Shaping a Minibinder for a DJ-1/PfpI Domain Protein

The target is a DJ-1/PfpI domain-containing protein from the Agaricineae fungi, and the sequence shown may be just one domain of it. Its site combines a partly nonpolar helical surface with neighboring loops.

Target sequence: MSPQELSVGLILLPEHQWLDAAGCTDYLFNHSYAILSQLYASNPSLVAKAPRMKFHYISSDLSPINASSGAPQTPSCTFDGCPFVDIIIVPGADPLAEPPKGFIEFIQTRYADPKFKALLMVCTGSMVVARAGILDGHQVCSNKFVLKMFATSGALDKKVKWVGDRRWIVDGKLWSAAGVTSGIDLAAEFARVHFDPEIVQAAKDISEYKPNPAQPDHFAYLTEGVEL

The starting binder, 80 residues long: MTQEEKDKILMDLQPQMLGHQVLIRIGQNKIEKAQKAIDSGKISDAERAESKTTIAESKVAIAENEAEFDKVLAKYNAVL

Here is the predicted structure of the unmutated complex.
Amino acid sequence: MSPQELSVGLILLPEHQWLDAAGCTDYLFNHSYAILSQLYASNPSLVAKAPRMKFHYISSDLSPINASSGAPQTPSCTFDGCPFVDIIIVPGADPLAEPPKGFIEFIQTRYADPKFKALLMVCTGSMVVARAGILDGHQVCSNKFVLKMFATSGALDKKVKWVGDRRWIVDGKLWSAAGVTSGIDLAAEFARVHFDPEIVQAAKDISEYKPNPAQPDHFAYLTEGVEL
Amino acid sequence: MTQEEKDKILMDLQPQMLGHQVLIRIGQNKIEKAQKAIDSGKISDAERAESKTTIAESKVAIAENEAEFDKVLAKYNAVL
């Protein structure tokens, strides 16, 4: 079997939740040839199955941005200069902030490309993406606490079928997770679907992590009492 | 009232207060965007009038939500 290649774009939204970005991205990385060739050198047949990964850290320009807790992040490319990516990860950020210059057009253009595989949206990342209009009519998870806030105020975008009873959901190319740690589960589901089962098991072992299913969701109660 | 009953009431009231804060912030963002458009000097007379209407309506919405926030906060504090 020829080794897979996967090109990943991470959107560095200003003030994004750091773990949304890091958790999803690093769990995918733990499936890569780069890490498995180091840790499983004694098993060359396994290593031969590992995907080669390229990561692009994307923003409106190359100036550093701060993630939550103040962590400085340096983009590797701009929206205009970003190479083709198989998937895009959008971490949670302020859904009421003005989207970065170029973000909306980038999301619309890349989502429409037939070669594009998946948009992974974590926490409030789906609310940010909703402003691009590509979520209309689709089932989408988001941060449950924030869903309740927006539903209670009447500000929740009614064109999207927001889902409050699970940790993550997949609707075609639209992959969405609820609160922060659900994003790691979402990345694990992407890996389960796209990579060799032996690679998936190796990544679980390296990470000491057991992915949670979409349901049941212990936090479904957070959206009780509101219509989504 | 038991502590459990108080906690349930507070859990219901907190999202209402935060929801009013969401609407206040939406109004503030509308004002900022409309004012920037006016200040640019690059919009039509019709667009300028529409922007001024947006500002006026948003100020009213902010004041209404501030008043509602205060009412819910008073209920919240009465339960503490």

The binder meets the site with its first helix. Its Pro15 rests on target Lys148, Leu18 on Phe145 and Met149, Val22 on Phe150 and Ser153, and Leu23 on Ser153. Farther along, binder Arg25 forms a salt bridge with Asp94 in a target loop, while Arg25, Ile26 and Asn29 all contact that loop's Leu96.

All structures and binding outcomes here come from computation, and none has been measured. Each step alters the current lead, the best design so far.

What happens with L18K+L23F+R25K? The variant scores far below the starting design and cannot be placed reliably on the target. Binder position 18 brings a charge to a nonpolar patch, position 23 gains a bulky ring, and lysine replaces the arginine that paired with target Asp94. Any of these could be responsible.

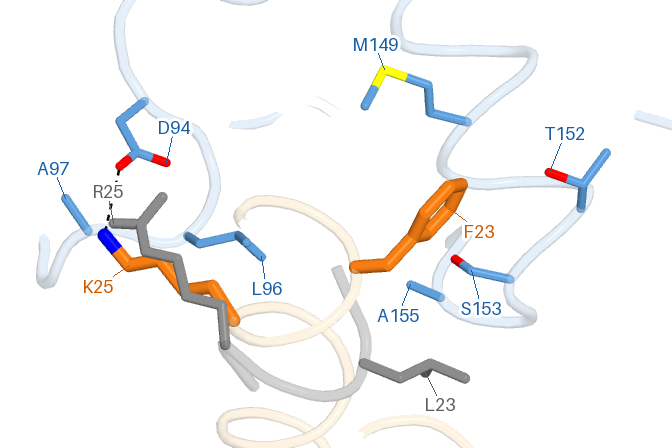
R25K and L23F near target Asp94, Leu96 and Ser153, with old side chains in gray, new ones in orange and target residues in blue. Here and below, any dashes link polar atoms that lie close in one sampled model; the discussion ignores those that don't recur across predictions.

How does R25Y fare alone? It is predicted to be very harmful, and no dependable binding pose remains. Arginine offers both a positive tip for target Asp94 and a hydrocarbon stem for Leu96. Tyrosine has nonpolar surface but no positive charge, so losing the salt bridge is a likely cause.

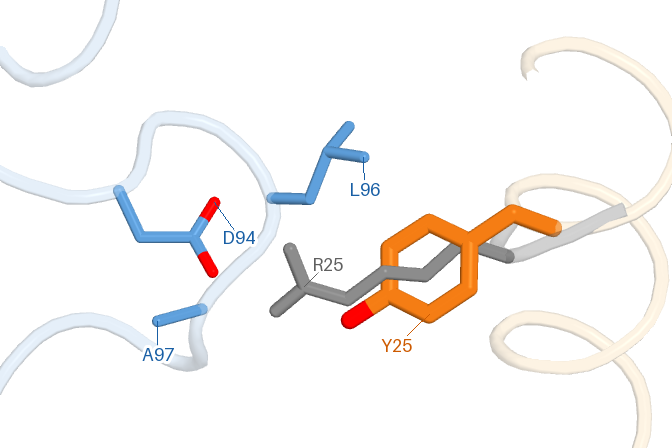
R25Y beside target Asp94, Leu96 and Ala97.

What about V22S+L23R? This pair is computed to be strongly unfavorable, leaving the binder's placement uncertain. Serine removes nonpolar surface that lay against target Phe150, and arginine puts a long, charged chain beside target Ser153. Both plausibly disturb the packing, though their effects cannot be separated.

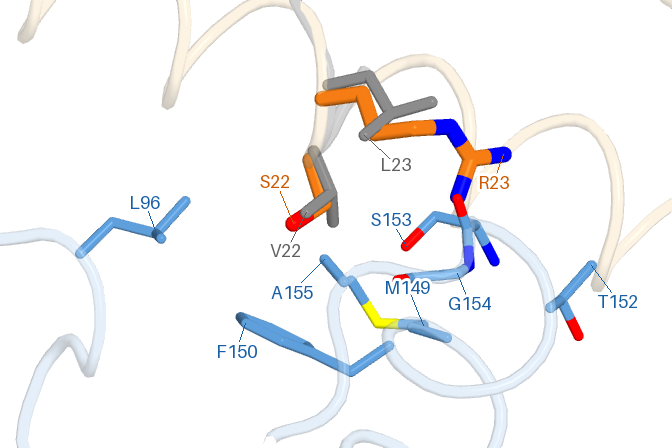
V22S and L23R, overlaid on the earlier design's pose, near target Phe150 and Ser153.

Does L23T make a difference? Yes, it scores below the starting design. Leucine leaned on target Ser153, whereas the threonine variant has no trustworthy pose. A shorter, more polar side chain may cover that spot poorly, and threonine is also less at home in a helix.

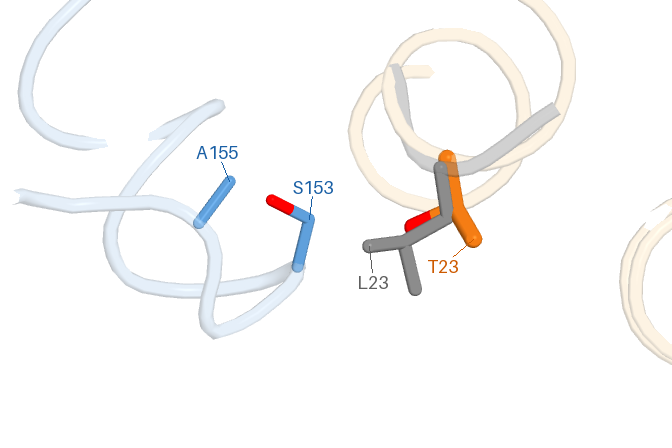
L23T with target Ser153 and Ala155.

Where does G19Q+L23N land? It is predicted to be harmful, with no clear docking arrangement, so the starting design remains the current lead. Binder Gly19 only grazed target Met149 and Ser153, and glutamine may be too long for the gap. Asparagine, meanwhile, gives up the nonpolar bulk of binder Leu23.

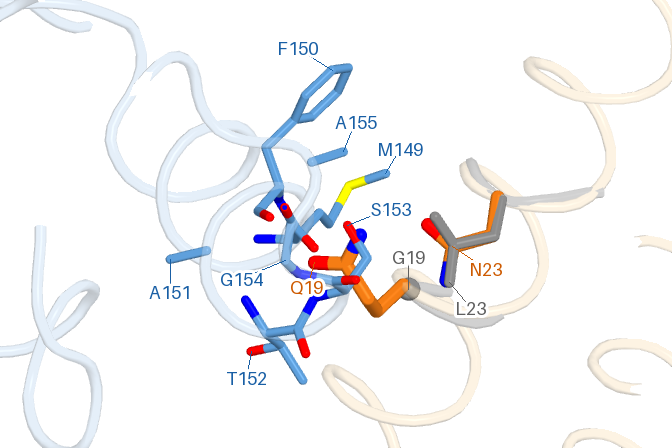
G19Q and L23N, superimposed on the earlier design's pose, near target Met149, Thr152 and Ser153.

What would you expect from P15A+V22I+A67V? It scores above the starting design and becomes the current lead. Binder Ile22 keeps valine's contacts with target Phe150 and Ser153 and also reaches Met149. Binder Ala15 still meets target Lys148 and should suit a helix better than proline. Position 67, on the binder's second helix, has no lasting target contact before or after. Fuller packing and a more regular helix may both contribute, but no change is isolated.

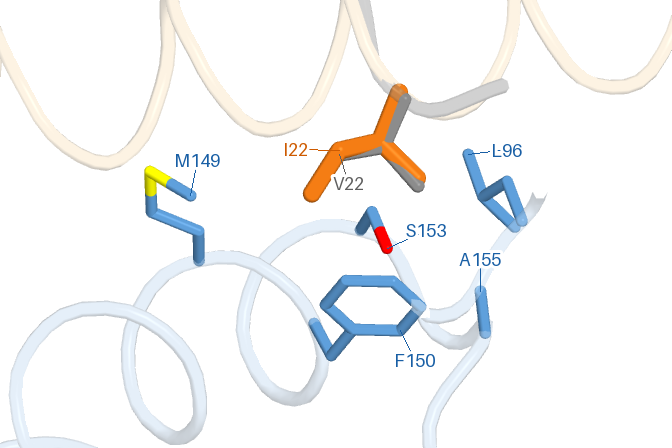
V22I among target Met149, Phe150 and Ser153.

And if M11L+G19A is added? The pair is computed to be favorable, and both changes are carried forward. Binder Met11 only brushed target Tyr221 and Leu222, while leucine settles against them. Binder Ala19 sets its methyl group on target Thr152 and Ser153, where glycine had little to offer. Either closer fit could explain the gain.

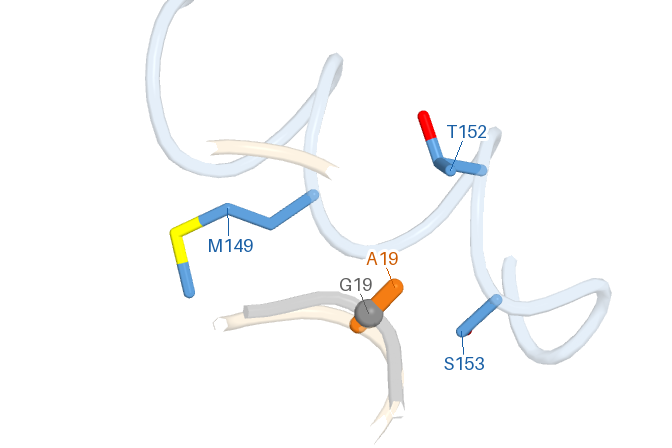
G19A facing target Met149, Thr152 and Ser153.

What does E4A do? It is predicted to be harmless but no real help, and it is not kept. Neither glutamate nor alanine makes steady contact with the target from this early part of the binder's first helix.

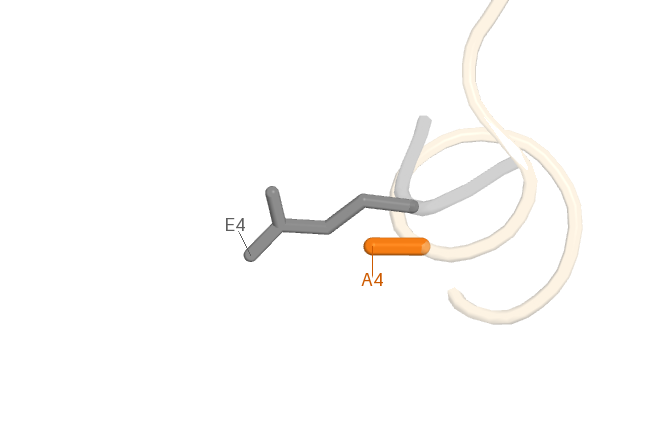
E4A, with no target residue near enough to draw.

How does R25L compare with the current lead? It scores far below. Leucine still lies against target Leu96, but the salt bridge to Asp94 is gone, as is the hydrogen bond from binder Asn29 to the Leu96 backbone. Nonpolar contact alone seems insufficient here, and arginine may also help hold its neighbor in position.

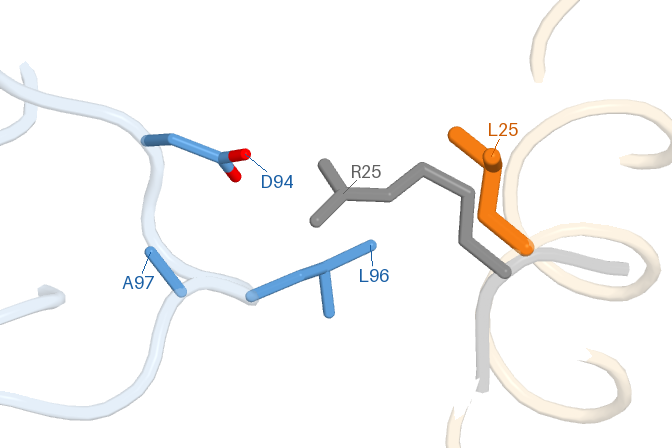
R25L next to target Asp94, Leu96 and Ala97.

What of a polar side chain there, with R25N? This is computed to be unfavorable, though less severely. Short, neutral asparagine makes no salt bridge with target Asp94 and hardly reaches Leu96. Together, the replacements suggest that the loop suits arginine's combination of charge and length, and binder Arg25 stays.

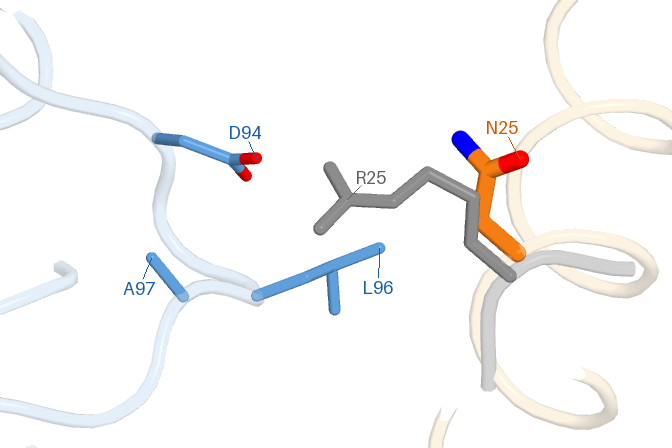
R25N alongside target Asp94, Leu96 and Ala97.

How does A15T+L18E+A19T turn out? It is predicted to be very harmful, and no convincing complex emerges. The two binder alanines sat against target Lys148, Thr152 and Ser153, where branched threonines may crowd the fit. Glutamate would also bring a negative charge to nonpolar target Phe145 and Met149. The step cannot tell us which matters most.

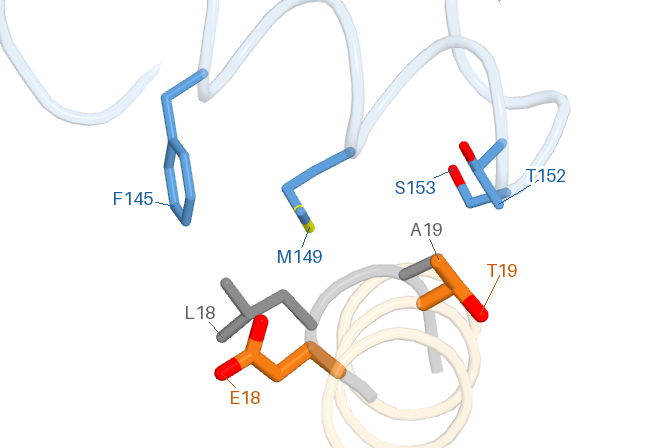
A19T and L18E near target Phe145, Met149, Thr152 and Ser153.

What follows from I22W+N29M? The design scores far below the current lead and lacks a reliable pose. Tryptophan may be too large for the space isoleucine fills among target Met149, Phe150 and Ser153. Methionine, for its part, has no amide to hydrogen bond with the target's Leu96 backbone as asparagine can.

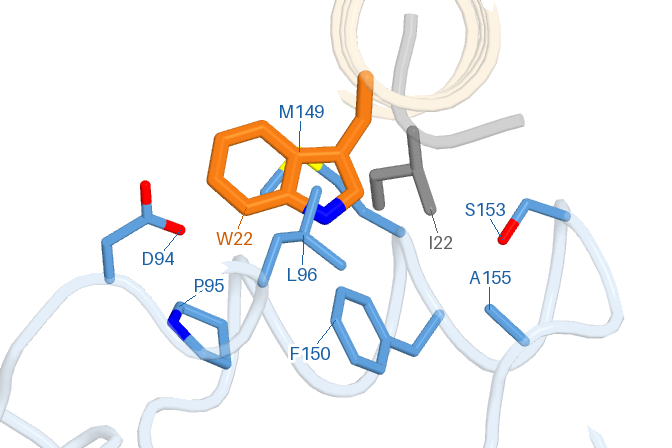
I22W amid target Leu96, Met149, Phe150 and Ser153.

Does Q14M shift the prediction? Hardly: it scores about level with the current lead and is set aside. Binder Gln14 rests on target Phe145, while methionine finds no consistent partner. That contact is apparently dispensable, although the contacts alone do not say why.

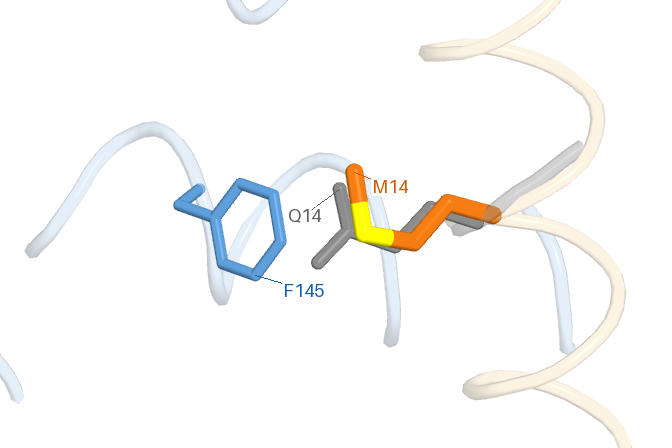
Q14M with target Phe145.

What is your guess for L18G? It is computed to be strongly favorable and gives the new current lead. Binder Leu18 pressed against target Phe145 and Met149, whereas glycine merely skims Met149, and binder Ala15 now gains contact with Phe145. Glycine usually costs a helix some stability, but removing the side chain may let this one seat more closely. That reading fits the earlier variants carrying the larger lysine or glutamate here, though both included other changes.

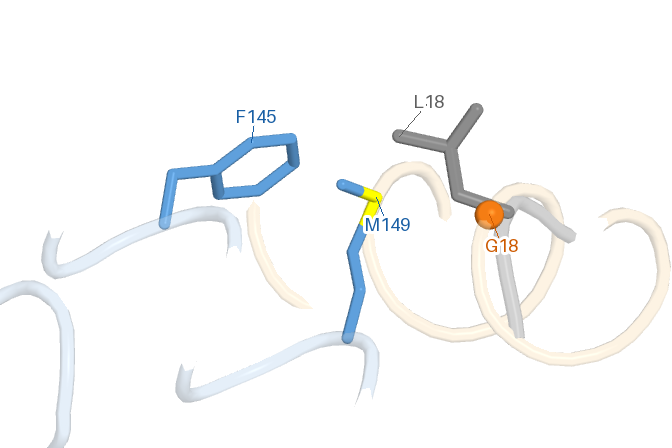
L18G opposite target Phe145 and Met149.

And what comes of S51N? It is predicted to be roughly neutral, so the current lead stands. This position is on the binder's second helix, and neither serine nor asparagine engages the target in any sustained way.

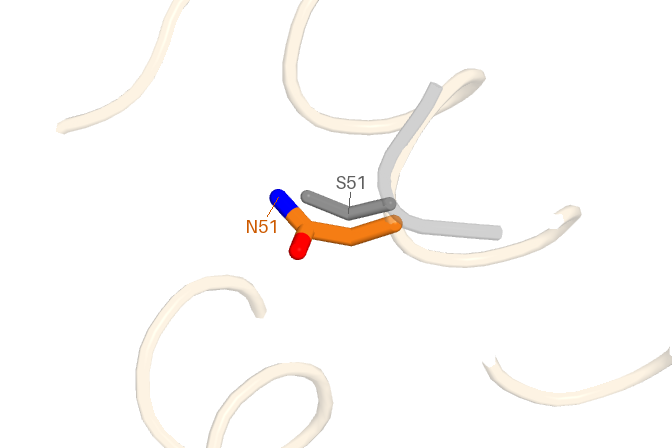
S51N, with no target residue within drawing distance.

The best design overall carries M11L+P15A+L18G+G19A+V22I+A67V and scores far above the start. Its interface is predicted with confidence and includes a salt bridge from binder Asp12 to target Lys148.

Its sequence: MTQEEKDKILLDLQAQMGAHQILIRIGQNKIEKAQKAIDSGKISDAERAESKTTIAESKVAIAENEVEFDKVLAKYNAVL

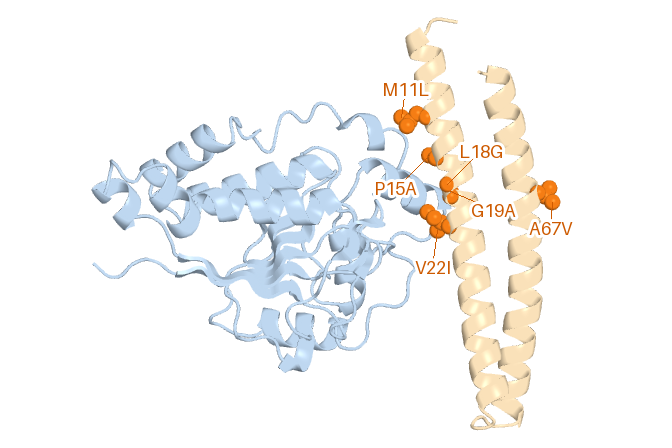
The whole final complex, with the target in pale blue, the binder in pale orange and side chains that differ from the start as orange spheres.

So what does this target want from a binder? The predictions favor one helix face with polar contacts near both ends. At one end, binder Arg25 pairs with target Asp94, Ile26 covers target Leu96, and Asn29 hydrogen bonds to that leucine's backbone. At the other, acidic binder Asp12 meets target Lys148, and nonpolar Leu11 lies against target Phe145, Tyr221 and Leu222.

Between them, the predictions favor small binder residues, Ala15, Gly18 and Ala19, against the target helix that runs through Phe145 and Ser153, followed by the medium-sized nonpolar Ile22 and Leu23. Single changes support Gly18, Leu23 and Arg25, while the other preferences rest on combined changes or modelled contacts. They argue against replacing Arg25, restoring bulk at 18 or putting a short polar residue at 23. More tentatively, they discourage charge at 18, anything larger than alanine at 19, and either serine or tryptophan at 22.